# A helical minibinder against an IrrE N-terminal-like domain

Our target is an IrrE N-terminal-like domain-containing protein from Pseudomonadota: MADLHLVDRIVGFLRDLGLPVHEGEVIAGFLPGIAIRGGGLVVDTARLSHPGDLLHEAGHLAVMAPAQRLQADGDVSSDGGEEMAAIAWSYAAAESLSLPLEVLFHEQGYRGQAAWLREHFRESRQGRLGVPLLVYFGMTDSPDQERDTGFPAMCHWLRPA

Our starting binder has 63 residues: MDMEHIVDLFLSDADGDYERAVELFADYLKSLIKFSKDPKEAYEDAAEQMEEFLKVLEEKENQ

Structure prediction before any mutation:
Amino acid sequence: MADLHLVDRIVGFLRDLGLPVHEGEVIAGFLPGIAIRGGGLVVDTARLSHPGDLLHEAGHLAVMAPAQRLQADGDVSSDGGEEMAAIAWSYAAAESLSLPLEVLFHEQGYRGQAAWLREHFRESRQGRLGVPLLVYFGMTDSPDQERDTGFPAMCHWLRPA
Amino acid sequence: MDMEHIVDLFLSDADGDYERAVELFADYLKSLIKFSKDPKEAYEDAAEQMEEFLKVLEEKENQ
């Protein structure tokens, strides 16, 4: 059973960014307890196994161009560029919420690569997967510039164009 | 870059399908090129990364 206080914190964060999040029944789907509907998320707290997966799925919506996001419904994991940008976005979200990275990059996902992803985002200075796309989308600044505004800080949580 | 882990990550996204993993990695590299302000350098970097990705993937296929 997912930690309901943690789920509430994540859902509140996503709603504050402007992403629609509804509670509902999700019987089947790409991830337990999460569905993409109408440019937002449907969360089934009874079936949700890993609250951090909400940030991963929200990341897909966040990095879409606005028109594409509004029409998003169902499976959104068909584009490798979007996937990598979503992973980087989800890391920034976990940092903003002060979540342990183990909540986001948990051992039941990522086909055994969760520990590597945690190390990758904690310690890499250049070549962090997906971050160049977030910079190109105008959602953050390059971390190489040694500025307070650089990734994982975000100036736009939803891709503006 | 730790290409062995990157290949495993893309294989995870591809549900173990090697051809699909290559397509997903190519999608990522194409996005980097498309949005880069230095497309020649981005293309050269992408070519090197794809070569290494395919080498690691071939090694896994032979295991």
């Amino acid at each position: 059973m997912a930690d309901l206080h943690l789920v509430d914190r994540i859902v509140g964060f996503l709603r504050d960014l402007g992403l629609p999040v509804h509670e509902g029944e999700v019987i089947a789907g790409f991830l337990p307890g999460i569905a993409i509907r109408g440019g937002g998320l449907v969360v089934d707290t009874a079936r949700l196994s890993h609250p951090g997966d909400l940030l991963h799925e929200a990341g897909h919506l966040a990095v879409m161009a606005p028109a594409q996001r509004l029409q998003a419904d169902g499976d959104v994991s068909s584009d490798g560029g979007e996937e990598m940008a979503a992973i980087a976005w989800s890391y920034a979200a976990a940092e903003s919420l002060s979540l342990p990275l183990e909540v986001l990059f948990h051992e039941q996902g990522y086909r055994g690569q969760a520990a590597w992803l945690r190390e990758h985002f904690r310690e890499s200075r250049q070549g962090r997967l997906g971050v160049p796309l977030l910079v190109y989308f105008g959602m953050t600044d390059s971390p190489d510039q040694e500025r307070d505004t650089g990734f994982p800080a975000m100036c736009h949580w939803l891709r503006p164009a | 870059m730790d290409m062995e882990h990157i290949v495993d990550l893309f294989l995870s996204d591809a549900d173990g399908d090697y051809e699909r993993a290559v397509e997903l990695f190519a999608d990522y590299l194409k996005s980097l090129i498309k949005f880069s302000k230095d497309p020649k350098e981005a293309y050269e970097d992408a070519a090197e990364q794809m070569e290494e990705f395919l080498k690691v993937l071939e090694e896994k296929e032979n295991q």

The site combines target helices, which supply Met84, Trp116, Leu117, Leu133 and Tyr136, with loops carrying Ser78, Asp79 and Arg111. Binder helix 1 lies along the target's Trp116, Met84 and Arg111, while helix 2 runs from the target's Ser78 to Tyr136.

Everything we see here, structures and binding changes alike, comes from computer prediction rather than measurement. Each step makes one mutation in the binder and compares it with the parent, the best design up to that point.

## Helix 1 along Trp116 and Arg111

We begin with Ile6→Val, which is predicted to be tolerated. Valine is one carbon smaller, but it still rests against the target's Trp116, and binder Ser12 picks up a hydrogen bond to the backbone of target Tyr110. With no clear benefit, we keep the parent.

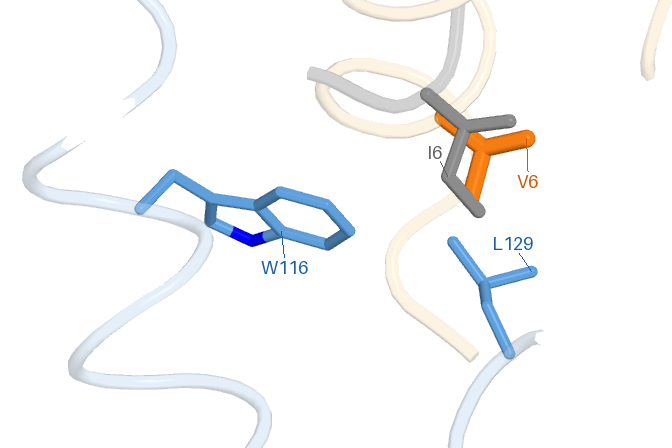
Ile6→Val near target Trp116 and Leu129, with the old side chain gray, the new one orange and target residues blue. These views use one predicted model apiece and draw its polar contacts as dashes; the description keeps to bonds found in a majority of the models.

Next, Ser12→Leu is predicted to impair binding severely. Serine sits against the target's Arg111, and with leucine the binder can no longer be placed reliably. The likely lesson is that this spot beside a loop suits a small polar residue better than a bulky hydrophobic one.

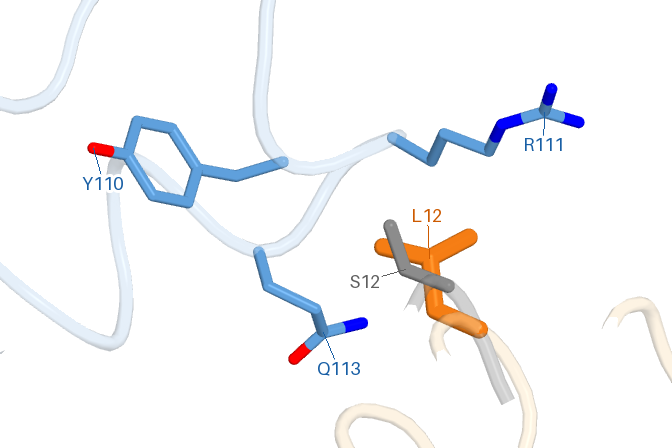
Ser12→Leu beside target Tyr110, Arg111 and Gln113.

One position back, Leu11→Ile leaves predicted affinity about level. Leucine only grazes the target's Arg111, and isoleucine makes no consistent contact, so there seems little to lose. The parent stays.

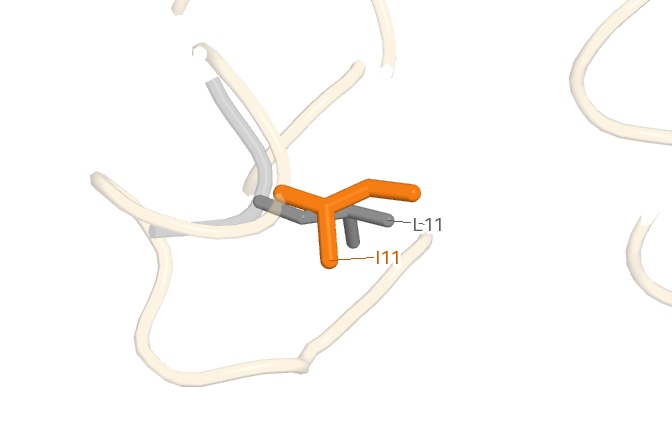
Leu11→Ile, with no target residue near enough to draw.

## The Ser78–Gly80 stretch and the edge of helix 1

With Leu24→Val, predicted affinity falls. Leucine lies over the target's Asp79 and Gly80, whereas the shorter valine has no lasting contact. Binder Asp27 also loses its hydrogen bond to the Gly80 backbone, though it moves clear of the like-charged Asp79, and binder Tyr28 packs less against target Gly130. Leucine's reach may help seat this part of helix 2.

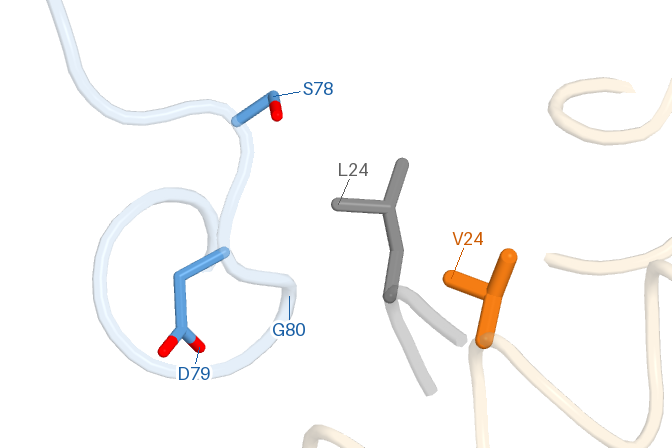
Leu24→Val facing target Ser78, Asp79 and Gly80.

Back on helix 1, Leu11→Met is predicted to be damaging. Like isoleucine, methionine gives up the faint touch on target Arg111 and finds no regular partner. The contacts do not explain why the two fare differently.

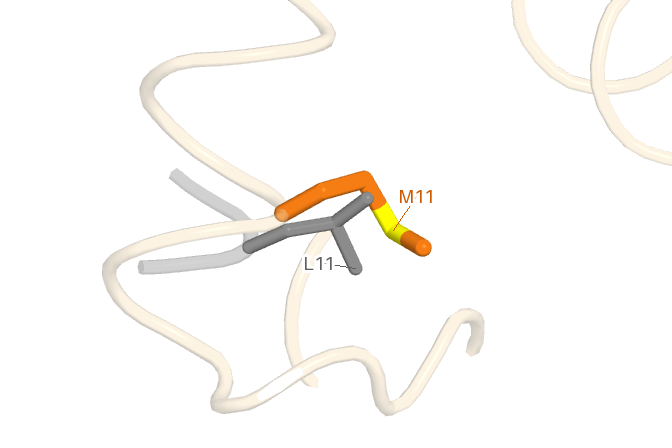
Leu11→Met, where no target residue lies close enough to be shown.

Leu24→Asp is predicted to impair binding badly, and the complex has no dependable arrangement. We swap a hydrophobic contact for a negative charge near the target's Asp79, where binder Asp27 already sits. Repulsion probably compounds the lost packing.

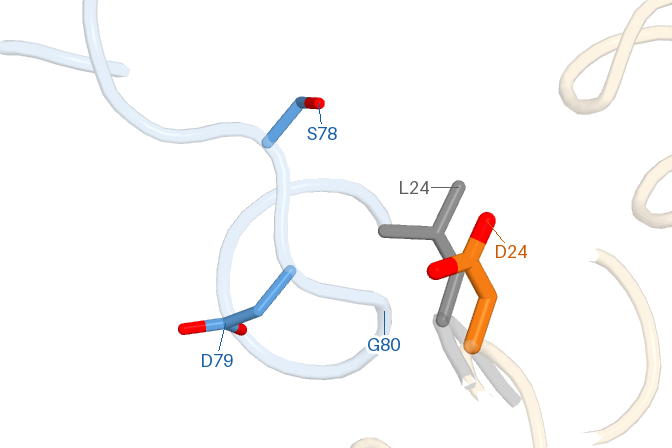
Leu24→Asp alongside target Ser78, Asp79 and Gly80.

Predicted affinity also drops with Leu24→His. The ring merely brushes target Gly80. Binder Arg20 and Asp27 lose their hydrogen bonds to the backbones of target Ser78 and Gly80, and a new contact between binder Ile6 and target Leu129 evidently does not compensate. Of the residues tried here, leucine appears to fit best, and it stays.

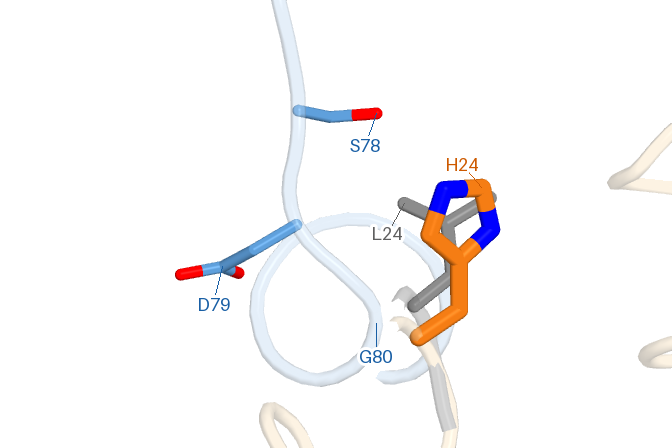
Leu24→His next to target Ser78, Asp79 and Gly80.

## Around Leu133, Trp116 and Met84

Further along helix 2, Leu32→Val is predicted to be very damaging. Leucine nestles against the target's Pro132 and Leu133; with valine, no trustworthy bound structure emerges. Valine is shorter and less favorable in a helix, and either property could be responsible.

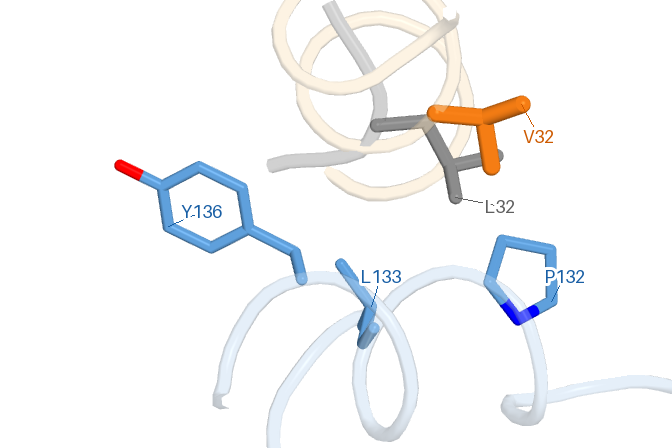
Leu32→Val by target Pro132, Leu133 and Tyr136.

For Ile6→Gly, predicted affinity falls sharply. The side chain that met target Trp116 is gone, and the binder's placement becomes uncertain. Since valine is tolerated, this position probably needs some hydrophobic bulk, although glycine may also loosen the helix.

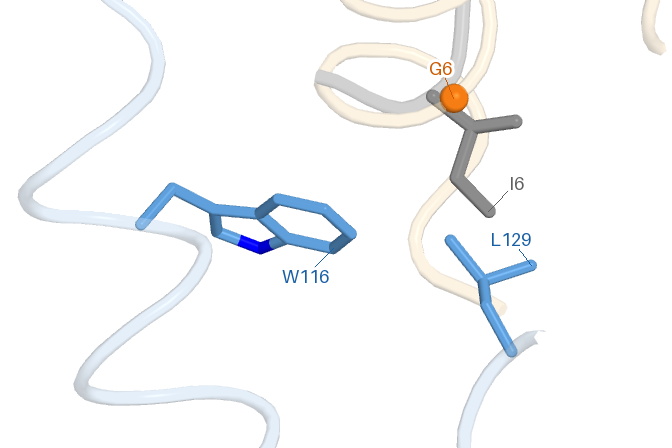
Ile6→Gly laid onto the parent's pose, near target Trp116 and Leu129.

Asp13→Leu is predicted to improve binding. Aspartate touches the target's Glu83, bringing negative charges together. Leucine keeps the contact without the charge and can lie along the carbon portion of the glutamate, so relief of repulsion is a plausible explanation. This design becomes the parent.

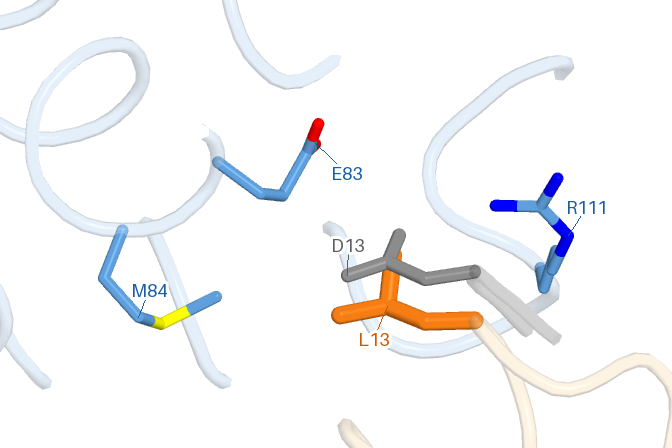
Asp13→Leu with target Glu83, Met84 and Arg111.

On that background, Leu9→Met is predicted to impair binding greatly. Leucine contacts the target's Met84, Gln113 and Leu117. Methionine trades Gln113 for Trp116 and Leu129, and binder Met1 now reaches Leu129 too. Touching more residues need not mean fitting better: perhaps the compact, branched leucine fills this space more snugly than a long, flexible chain.

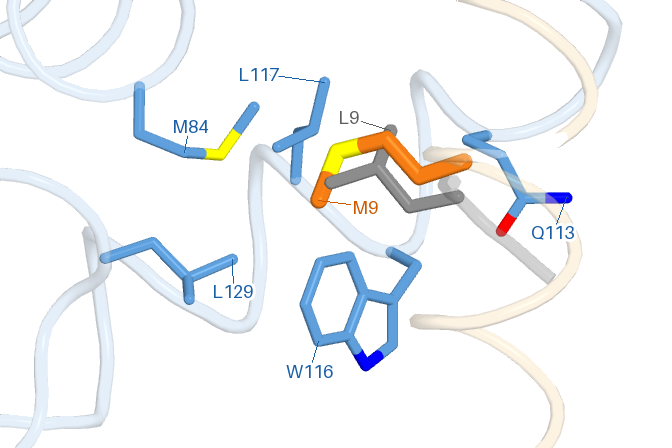
Leu9→Met among target Met84, Gln113, Trp116, Leu117 and Leu129.

On helix 2, Phe35→Ile is predicted to be advantageous. Phenylalanine leans on the target's Tyr136 and Phe137. Isoleucine keeps Tyr136, gives up Phe137, and engages Pro132 and Leu133. The smaller branched side chain seems to settle into this hydrophobic patch better than the ring. We carry it forward with Leu13.

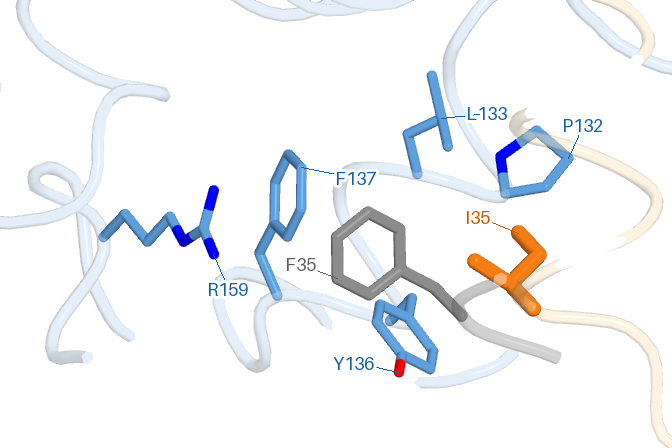
Phe35→Ile near target Pro132, Leu133, Tyr136, Phe137 and Arg159.

We try Leu9→Met again in the new parent, and predicted affinity falls, though less steeply than before. Methionine retains leucine's contacts with target Met84 and Leu117 and extends to Trp116 and Leu129, while binder Arg20 gains packing against target Ser78. A loss on both backgrounds supports the idea that leucine's shape matters here.

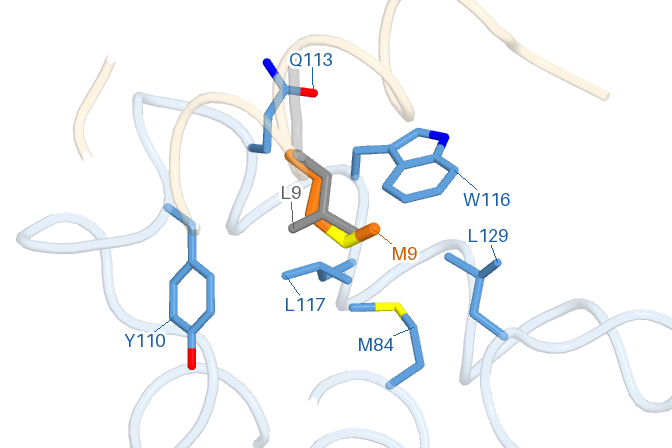
Leu9→Met amid target Met84, Tyr110, Gln113, Trp116, Leu117 and Leu129.

## Polar residues facing Gln113 and Leu133

His5→Leu is predicted to impair binding. Histidine both lies against the target's Trp116 and hydrogen-bonds to its Gln113. Leucine keeps the tryptophan contact but cannot make that bond, and binder Ile6 slips off Trp116. The position appears to benefit from a side chain that can do both jobs.

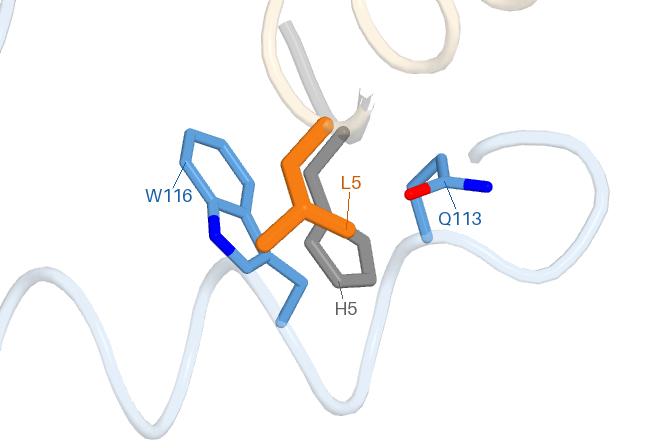
His5→Leu beside target Gln113 and Trp116.

Asp8→Asn is predicted to be neutral. Both residues touch target Gln113, and binder Arg20 adds some packing against target Ser78. The negative charge seems dispensable, but removing it brings no clear gain, so the parent stands.

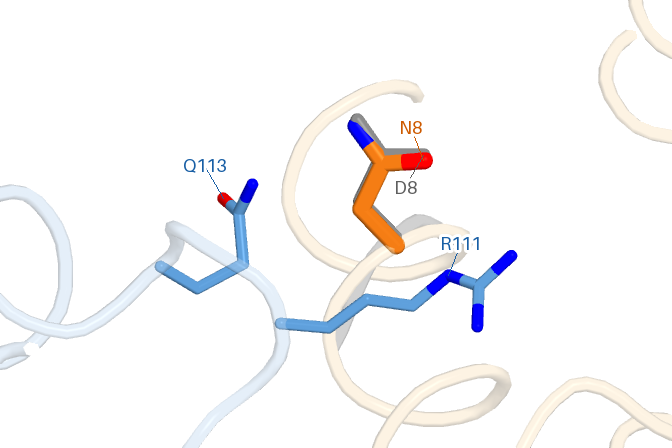
Asp8→Asn near target Arg111 and Gln113.

With Ser31→Val, predicted affinity falls steeply. Both side chains contact target Leu133, but the rest of helix 2 adjusts. Binder Leu24 gains contact with target Asp79 and binder Tyr28 with Gly80, while binder Asp27 draws away from Asp79 and stops packing against Gly80. Valine's extra bulk may shift the helix, though these modest changes do not fully explain so large a loss.

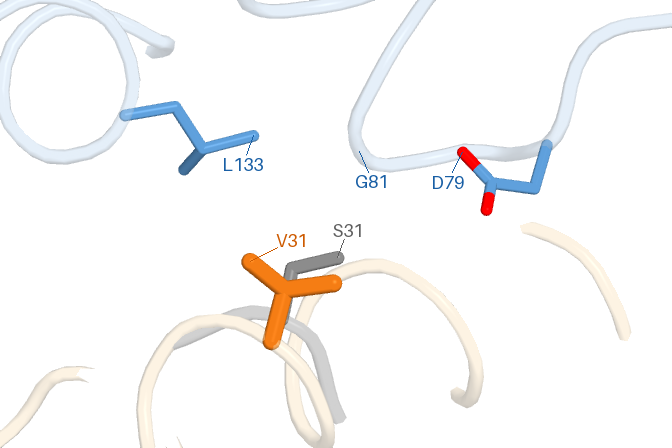
Ser31→Val with target Asp79, Gly81 and Leu133.

## What this target wants

The best design carries Asp13→Leu and Phe35→Ile. It is predicted to bind far better than the starting design, with a confidently modelled interface.

Its sequence is: MDMEHIVDLFLSLADGDYERAVELFADYLKSLIKISKDPKEAYEDAAEQMEEFLKVLEEKENQ

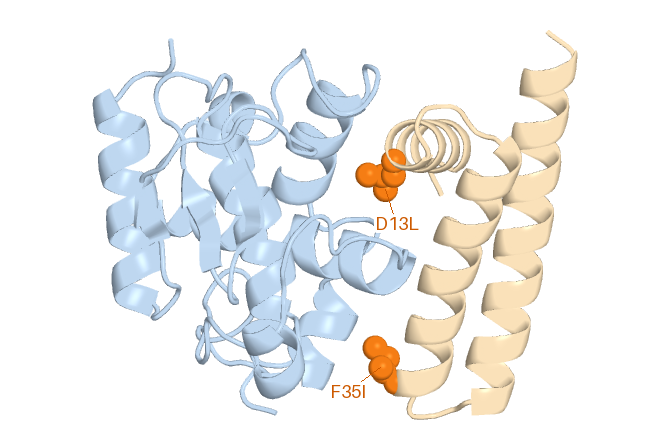
The final complex, with the target pale blue, the binder pale orange and the side chains that differ from the start as orange spheres.

On helix 1, the predictions favor a hydrophobic center with polar edges. Binder position 6 needs isoleucine or valine against target Trp116, and position 9 prefers leucine against Met84 and Leu117. Position 13 does better with leucine than aspartate beside target Glu83. Binder His5 supplies a hydrogen bond to target Gln113, and the small Ser12 bonds to the backbone of target Tyr110 and Arg111. Position 8 accepts aspartate or asparagine, and position 11 leucine or isoleucine.

On helix 2, they favor leucine at 24 over target Gly80, a small serine at 31 against Leu133, leucine at 32 against Pro132, and isoleucine at 35 on the patch of Pro132, Leu133 and Tyr136. Binder Arg20, Asp27 and Tyr28 hydrogen-bond to the target's backbone, and Tyr28 and Phe10 lie against its Met84, but none of these is tested by mutation.

The predictions argue against acidic residues at binder positions 13 and 24, extra bulk at 12 and 31, shorter side chains at 24 and 32, and glycine at 6. They also disfavor methionine at 9 or 11, histidine at 24 and leucine at 5. Across this site, a side chain's shape appears to count as much as its hydrophobicity.